An isoleucine on a strand, with lysines and arginines nearby, marked the site on the target, a bacterial alanyl-transfer RNA synthetases family profile domain-containing protein. The binder was a helical miniprotein of 64 residues. All structures and outcomes here were computed, not measured.

Target sequence: MPKDYDPSMHSAEHILNQTMVRMYNCGRCVNAHIEKKKSRIDYKFNREISPEEISEIEKRVNEIINQNLPVREEFISREEAESRYNLSKLPEDAGDRIRIIHIGDYDSCPCSGVHVKSTAEIGKFKIISSSYSNNLLRLRFKLGKDS

Starting binder: NKLARIEKILSEMEDNNEIMASLVKWYSGVLSDPEARKDYEELAKDYIAEMAELRKKLKEVLAQ

In silico complex, binder last:
């Protein structure tokens, strides 16, 4: 299942992560489950969020998508990556060259997965669930495209 | 294997229930906005249909 997931979902997850960091300073997701029809993302958090906050998150993520930003990769040394990024989510066999995914100037993070070439390919972002339990805020989202 | 298929279906049902719970909660917050209400109603119909399909799949797996 994860091997066949949609690059649009994965790129949207990166935009969501940076949006959550900027809005709440909660850090990037601690868990993510990316699927073709919907994705589930967990954040370390201290409360549930309101419908108004859901709408604001959607607005900001869609504003970034609509800027048609280039999504590009860069490979840097592991030493440089360790000084600039959190590598804890990368597999142990990631090697000496660390792949960094840049979404325009909005987000940069280490990632080995597939992505779109431009945010124009992502589609309309919609949050479809929100829950809070045990210091985790769980969000699910879908993208506006056929099934 | 049969157990793995059952566990996957149950996990999808849990996802579905959590989505529907969020939609009901948010629906109550937009009662004065007809377009938002309609959007949530349409989403709810999709997930009601998905739950029916998951129940059917579970019955089929259990019958094997």

Along the binder's first helix, Ile19 and Trp26 rested on that isoleucine, target Ile128, while Ser22 hydrogen-bonded to the backbone of target Ser130. Binder Asp15 and Glu18 paired with basic target side chains.

## Mutant 1

The mutant p.Asp15Glu + p.Glu35Val was predicted to bind better than the start. In helix 1, the longer Glu15 kept salt bridges to target Lys38 and Arg40 but lost the one to Arg140. Binder position 35, in helix 2, made no lasting contact either way. Elsewhere, binder Leu43 met target Lys126 and binder Asp46 paired with target Lys142, possibly explaining the gain. Both substitutions were kept.

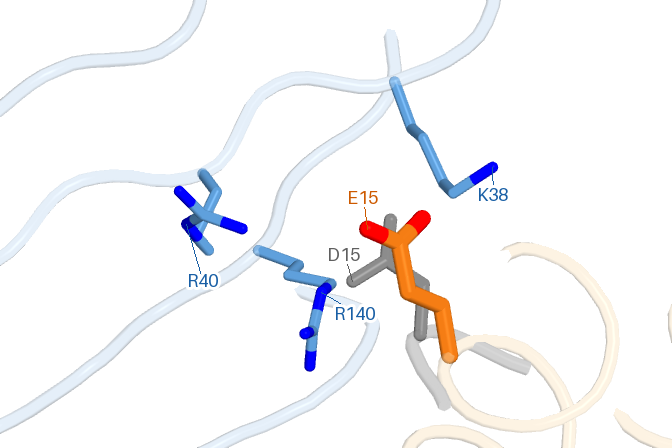
Binder p.Asp15Glu, with the old side chain gray, the new one orange, and target Lys38, Arg40 and Arg140 blue. Each close-up shows one of several predicted models, with close polar atoms joined by dashes; the description keeps to bonds found in a majority of the models.

## Mutant 2

With p.Ser22Thr + p.Tyr40Phe, the modelled interface deteriorated sharply, and the binder could not be placed reliably. Ser22 had sat against target Ser129, where an added methyl group may not fit. Binder Tyr40, in helix 2, had only grazed target Pro51.

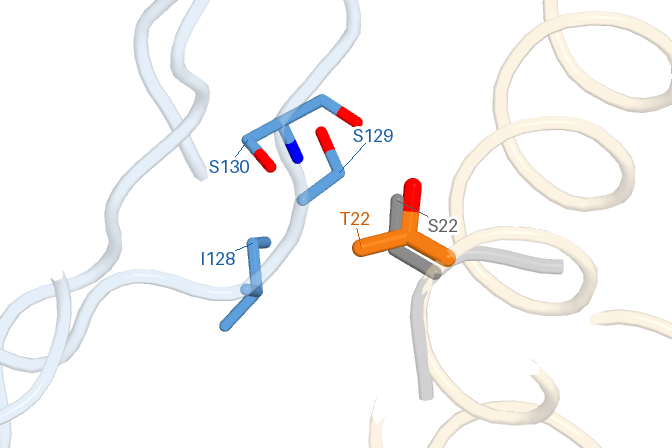
Binder p.Ser22Thr, laid onto the earlier pose, beside target Ile128, Ser129 and Ser130.

## Mutant 3

The pair p.Ser22Tyr + p.Glu50Asp scored far below the best design so far. No dependable binding mode emerged. An aromatic ring was probably too bulky for the serine's place against the target strand, whereas Glu50, in helix 2, had merely brushed target Lys37.

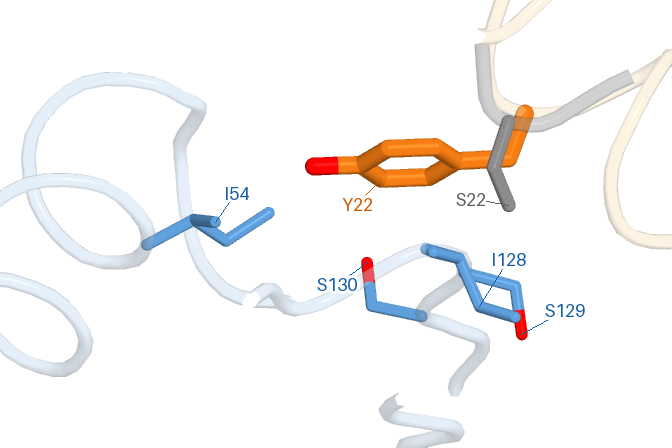
Binder p.Ser22Tyr, overlaid on the earlier pose, with target Ile54 and Ile128 to Ser130.

## Mutant 4

Combining p.Tyr47Phe + p.Glu50Asp was computed to be unfavorable. Tyr47, in helix 2, had leaned on target Ile128, but phenylalanine held no steady contact, and binder Glu15 stopped packing against target Lys38. Apparently neither a new salt bridge from Asp50 to target Lys37 nor binder Leu43 reaching Ile128 compensated.

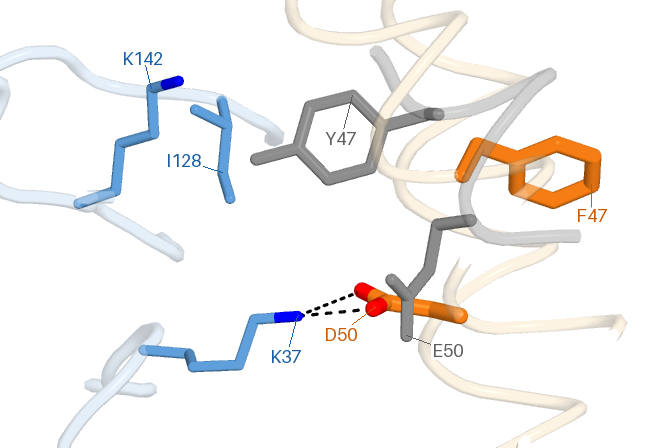
Binder p.Tyr47Phe + p.Glu50Asp near target Lys37, Ile128 and Lys142.

## Mutant 5

The mutant p.Glu15Ala + p.Tyr47Thr was predicted to bind far worse, and its placement became uncertain. Alanine could not replace the salt bridges to target Lys38 and Arg40, and threonine lacked the ring that had touched target Ile128. Either loss may have contributed.

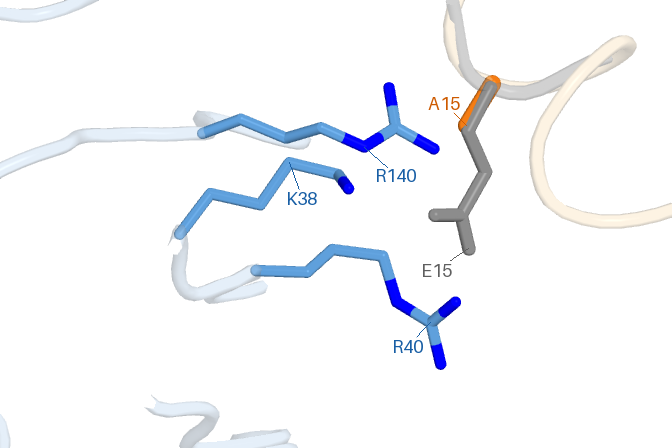
Binder p.Glu15Ala, set on the earlier pose, with target Lys38, Arg40 and Arg140.

## Mutant 6

After p.Ile19His + p.Glu50Asp, the modelled interface deteriorated greatly, leaving no convincing arrangement. Ile19 had nestled among target Lys38, Ile128, Ser129 and Arg140. Lysine and arginine offer hydrocarbon stems as well as charged tips, so this niche plausibly suited an aliphatic group better than a polar ring.

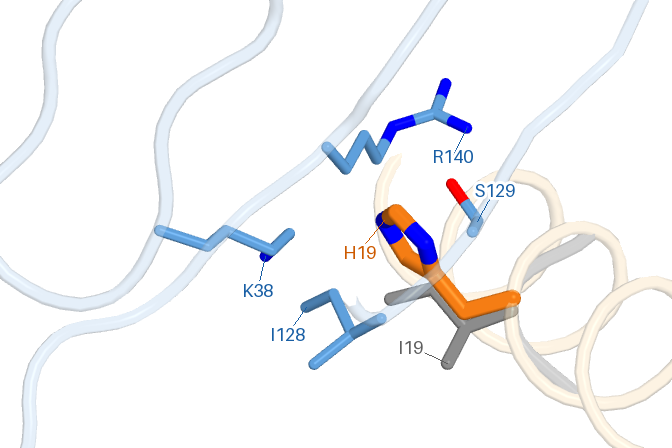
Binder p.Ile19His, superimposed on the earlier pose, among target Lys38, Ile128, Ser129 and Arg140.

## Mutant 7

The substitutions p.Trp26Tyr + p.Leu43Ala were computed to be strongly unfavorable, with no trustworthy pose. Trp26 had spanned target Pro51 and Ile54 on a helix and Ile127 to Ser130 on a strand. Tyrosine probably covered less of this surface, while alanine removed the helix 2 side chain that had met target Lys126.

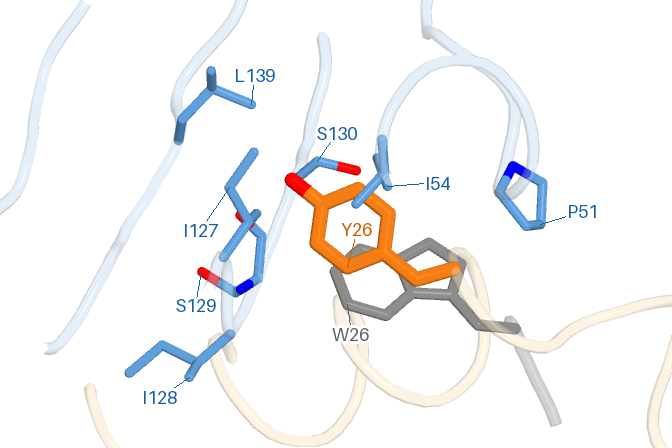
Binder p.Trp26Tyr, laid onto the earlier pose, with target Pro51, Ile54, Ile127 to Ser130 and Leu139.

## Mutant 8

At the same positions, p.Trp26Arg + p.Leu43Tyr scored far below the best design so far. The complex was too uncertain to assign contacts. Arginine presumably suited the largely nonpolar tryptophan site poorly, though the bulkier Tyr43 may also have interfered.

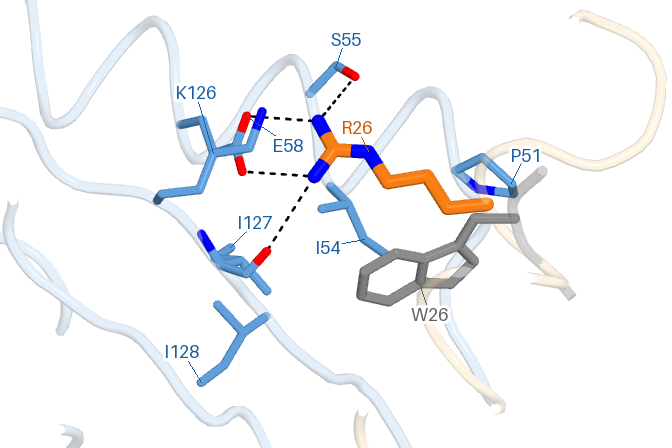
Binder p.Trp26Arg amid target residues including Pro51, Ile54, Glu58 and Ile128.

## Mutant 9

The design bearing p.Ser22Ile + p.Tyr47Gln was predicted to bind much worse and found no reliable orientation. Isoleucine added branching and removed the hydroxyl suited to bonding with the backbone of target Ser130. That cost could not be separated from the loss of the Tyr47 ring.

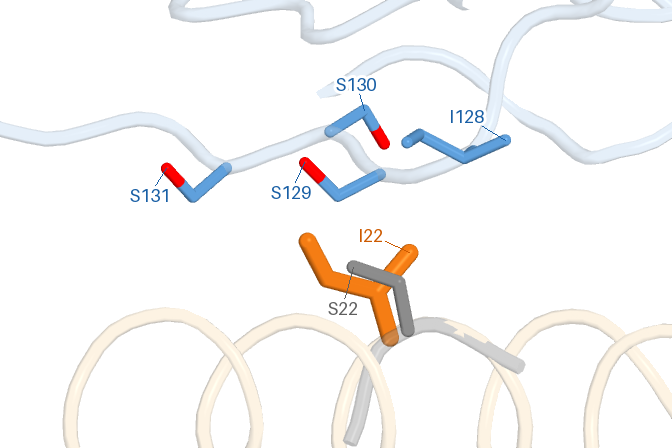
Binder p.Ser22Ile, overlaid on the earlier pose, along target Ile128 to Ser131.

## Mutant 10

Introducing p.Ser22Thr + p.Tyr47Glu was computed to be highly unfavorable, and the binding mode was unresolved. The old side chains had touched target Ser129 and Ile128, respectively. Threonine had now fared badly with two different partners, suggesting that a hydroxyl at position 22 was not enough.

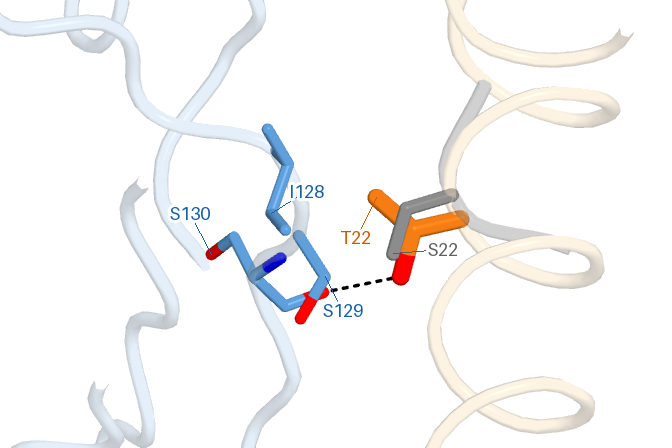
Binder p.Ser22Thr facing target Ile128, Ser129 and Ser130.

## Mutant 11

With p.Val30Ala + p.Tyr47Glu, the modelled interface improved. Position 47 traded packing on target Ile128 for a salt bridge to target Lys38, while loop position 30 lost a faint contact with target Pro51. Binder Glu50 also engaged Lys38, binder Glu15 switched from Lys38 to target Arg140 and away from target Glu35, and binder Asp39 paired with target Lys126. Better charge matching was the likely benefit, and the tolerance of Glu47 pointed to Thr22 in the preceding mutant. Both substitutions were carried forward.

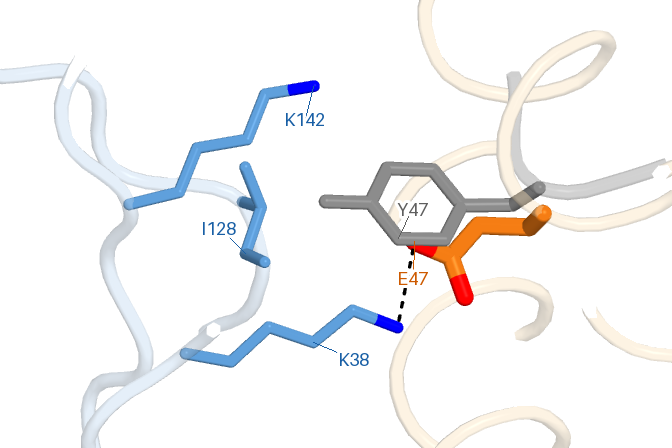
Binder p.Tyr47Glu with target Lys38, Ile128 and Lys142.

## Mutant 12

In helix 2, p.Asp39Asn + p.Leu43Arg scored below the best design so far. Asn39 lost the salt bridge to target Lys126, and Arg43 put a positive charge beside that lysine, replacing a leucine that by then rested on target Ile128. Binder Asp46 also parted from target Lys142. This basic edge seemed to prefer acidic neighbors.

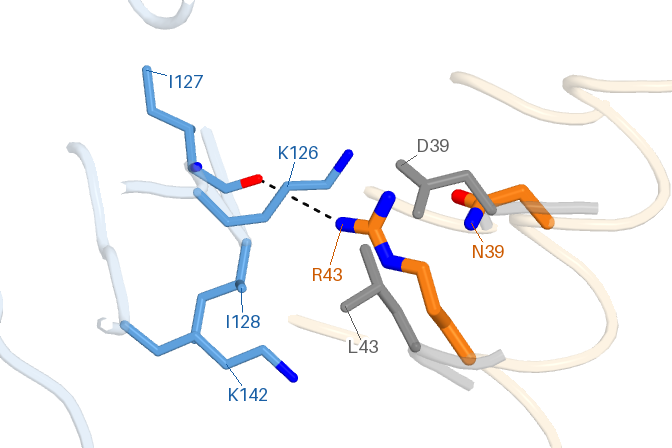
Binder p.Asp39Asn + p.Leu43Arg beside target Lys126, Ile127, Ile128 and Lys142.

## Mutant 13

The pair p.Ala36Lys + p.Asp39Glu was predicted to bind better. Where alanine had made no steady contact, Lys36 reached from helix 2 to hydrogen-bond with target Ser55. Glu39 kept the salt bridge to target Lys126 and added packing against it, despite approaching target Glu58. Binder Glu15 also bridged to target Arg40. Longer reach may have helped at either position, and both substitutions were retained.

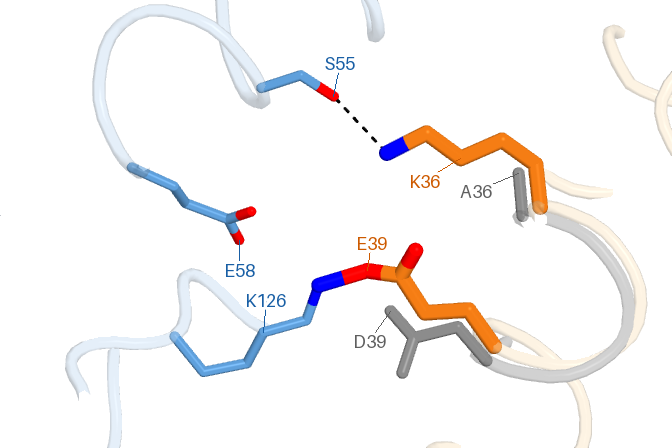
Binder p.Ala36Lys + p.Asp39Glu with target Ser55, Glu58 and Lys126.

## Mutant 14

Under p.Leu23Arg + p.Glu50Leu, the modelled interface deteriorated severely, and no credible pose remained. Leu23, in helix 1, had lightly touched target Ile128, and Glu50 had paired with target Lys38. Adding a cation while removing an anion probably worked against this basic surface.

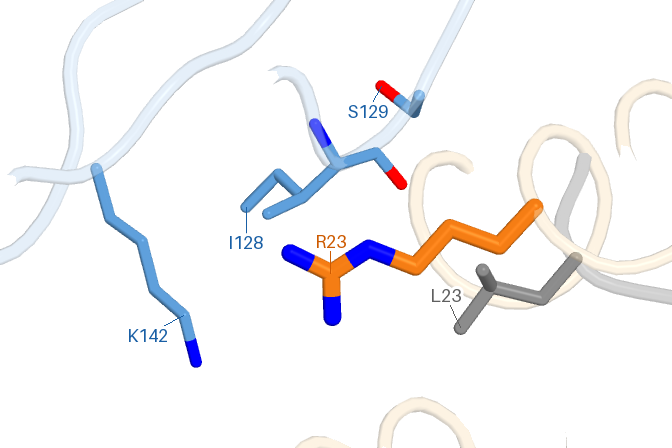
Binder p.Leu23Arg, set on the earlier pose, near target Ile128, Ser129 and Lys142.

## Mutant 15

The mutant p.Glu15Ile + p.Glu50Asp scored about level with the best design so far. Ile15 exchanged salt bridges to target Arg40 and Arg140 for packing on Arg140, while Asp50 paired with target Lys37 as well as Lys38. Gains and losses may have cancelled, and neither substitution was kept.

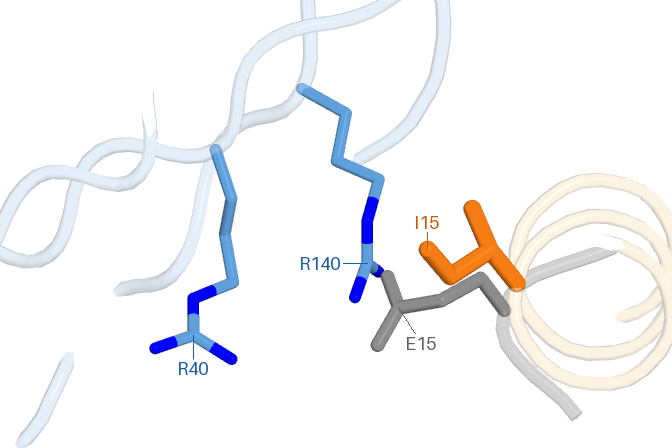
Binder p.Glu15Ile next to target Arg40 and Arg140.

## Mutant 16

The combination p.Trp26Gln + p.Glu39Gln was computed to be unfavorable. Gln26 touched target Ile54 and hydrogen-bonded to target Lys126 and the Ile127 backbone, but surrendered most of the indole's packing. Gln39 lost the salt bridge to Lys126, and binder Lys36 left target Ser55. The new polar contacts apparently did not repay these losses.

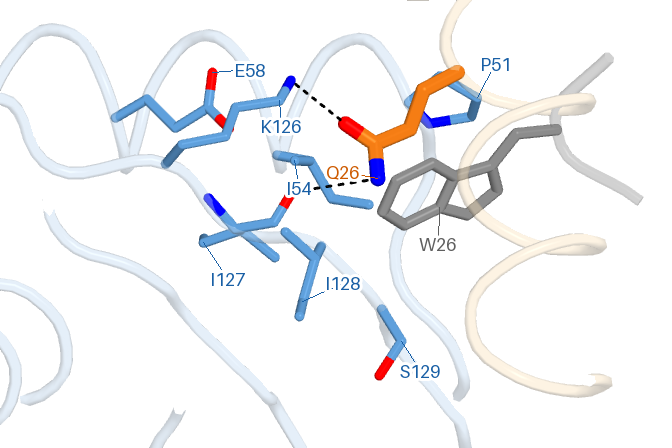
Binder p.Trp26Gln among target Pro51, Ile54, Glu58 and Lys126 to Ser129.

## What the target favored

Mutant 13 was the best overall, with a confidently modelled interface, and was predicted to bind far better than the start. It carried p.Asp15Glu + p.Val30Ala + p.Glu35Val + p.Ala36Lys + p.Asp39Glu + p.Tyr47Glu.

Final binder: NKLARIEKILSEMEENNEIMASLVKWYSGALSDPVKRKEYEELAKDEIAEMAELRKKLKEVLAQ

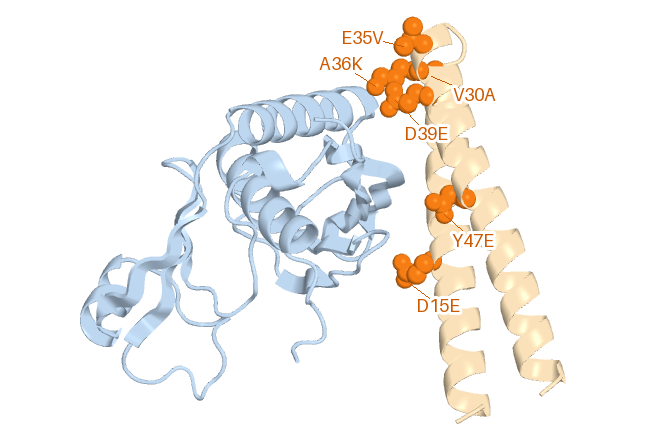
The final complex, with the target pale blue, the binder pale orange and the substituted side chains as orange spheres.

The predictions favored a core on binder helix 1: aliphatic Ile19 against target Ile128, small Ser22 bonded to the strand backbone, and broad Trp26 spanning helix and strand. Around it they favored binder acids facing target bases: Glu18 with Arg140, Glu39 with Lys126, Asp46 with Lys142, and Glu47 and Glu50 with Lys38. Binder Lys36 added a hydrogen bond, and position 15 accepted glutamate or, alongside Asp50, isoleucine.

Because substitutions came in pairs, these individual preferences remained inferences. On the binder, the predictions argued against enlarging Ser22, replacing Trp26, putting a polar ring at 19, neutralizing 39, or placing arginine at 23 or 43.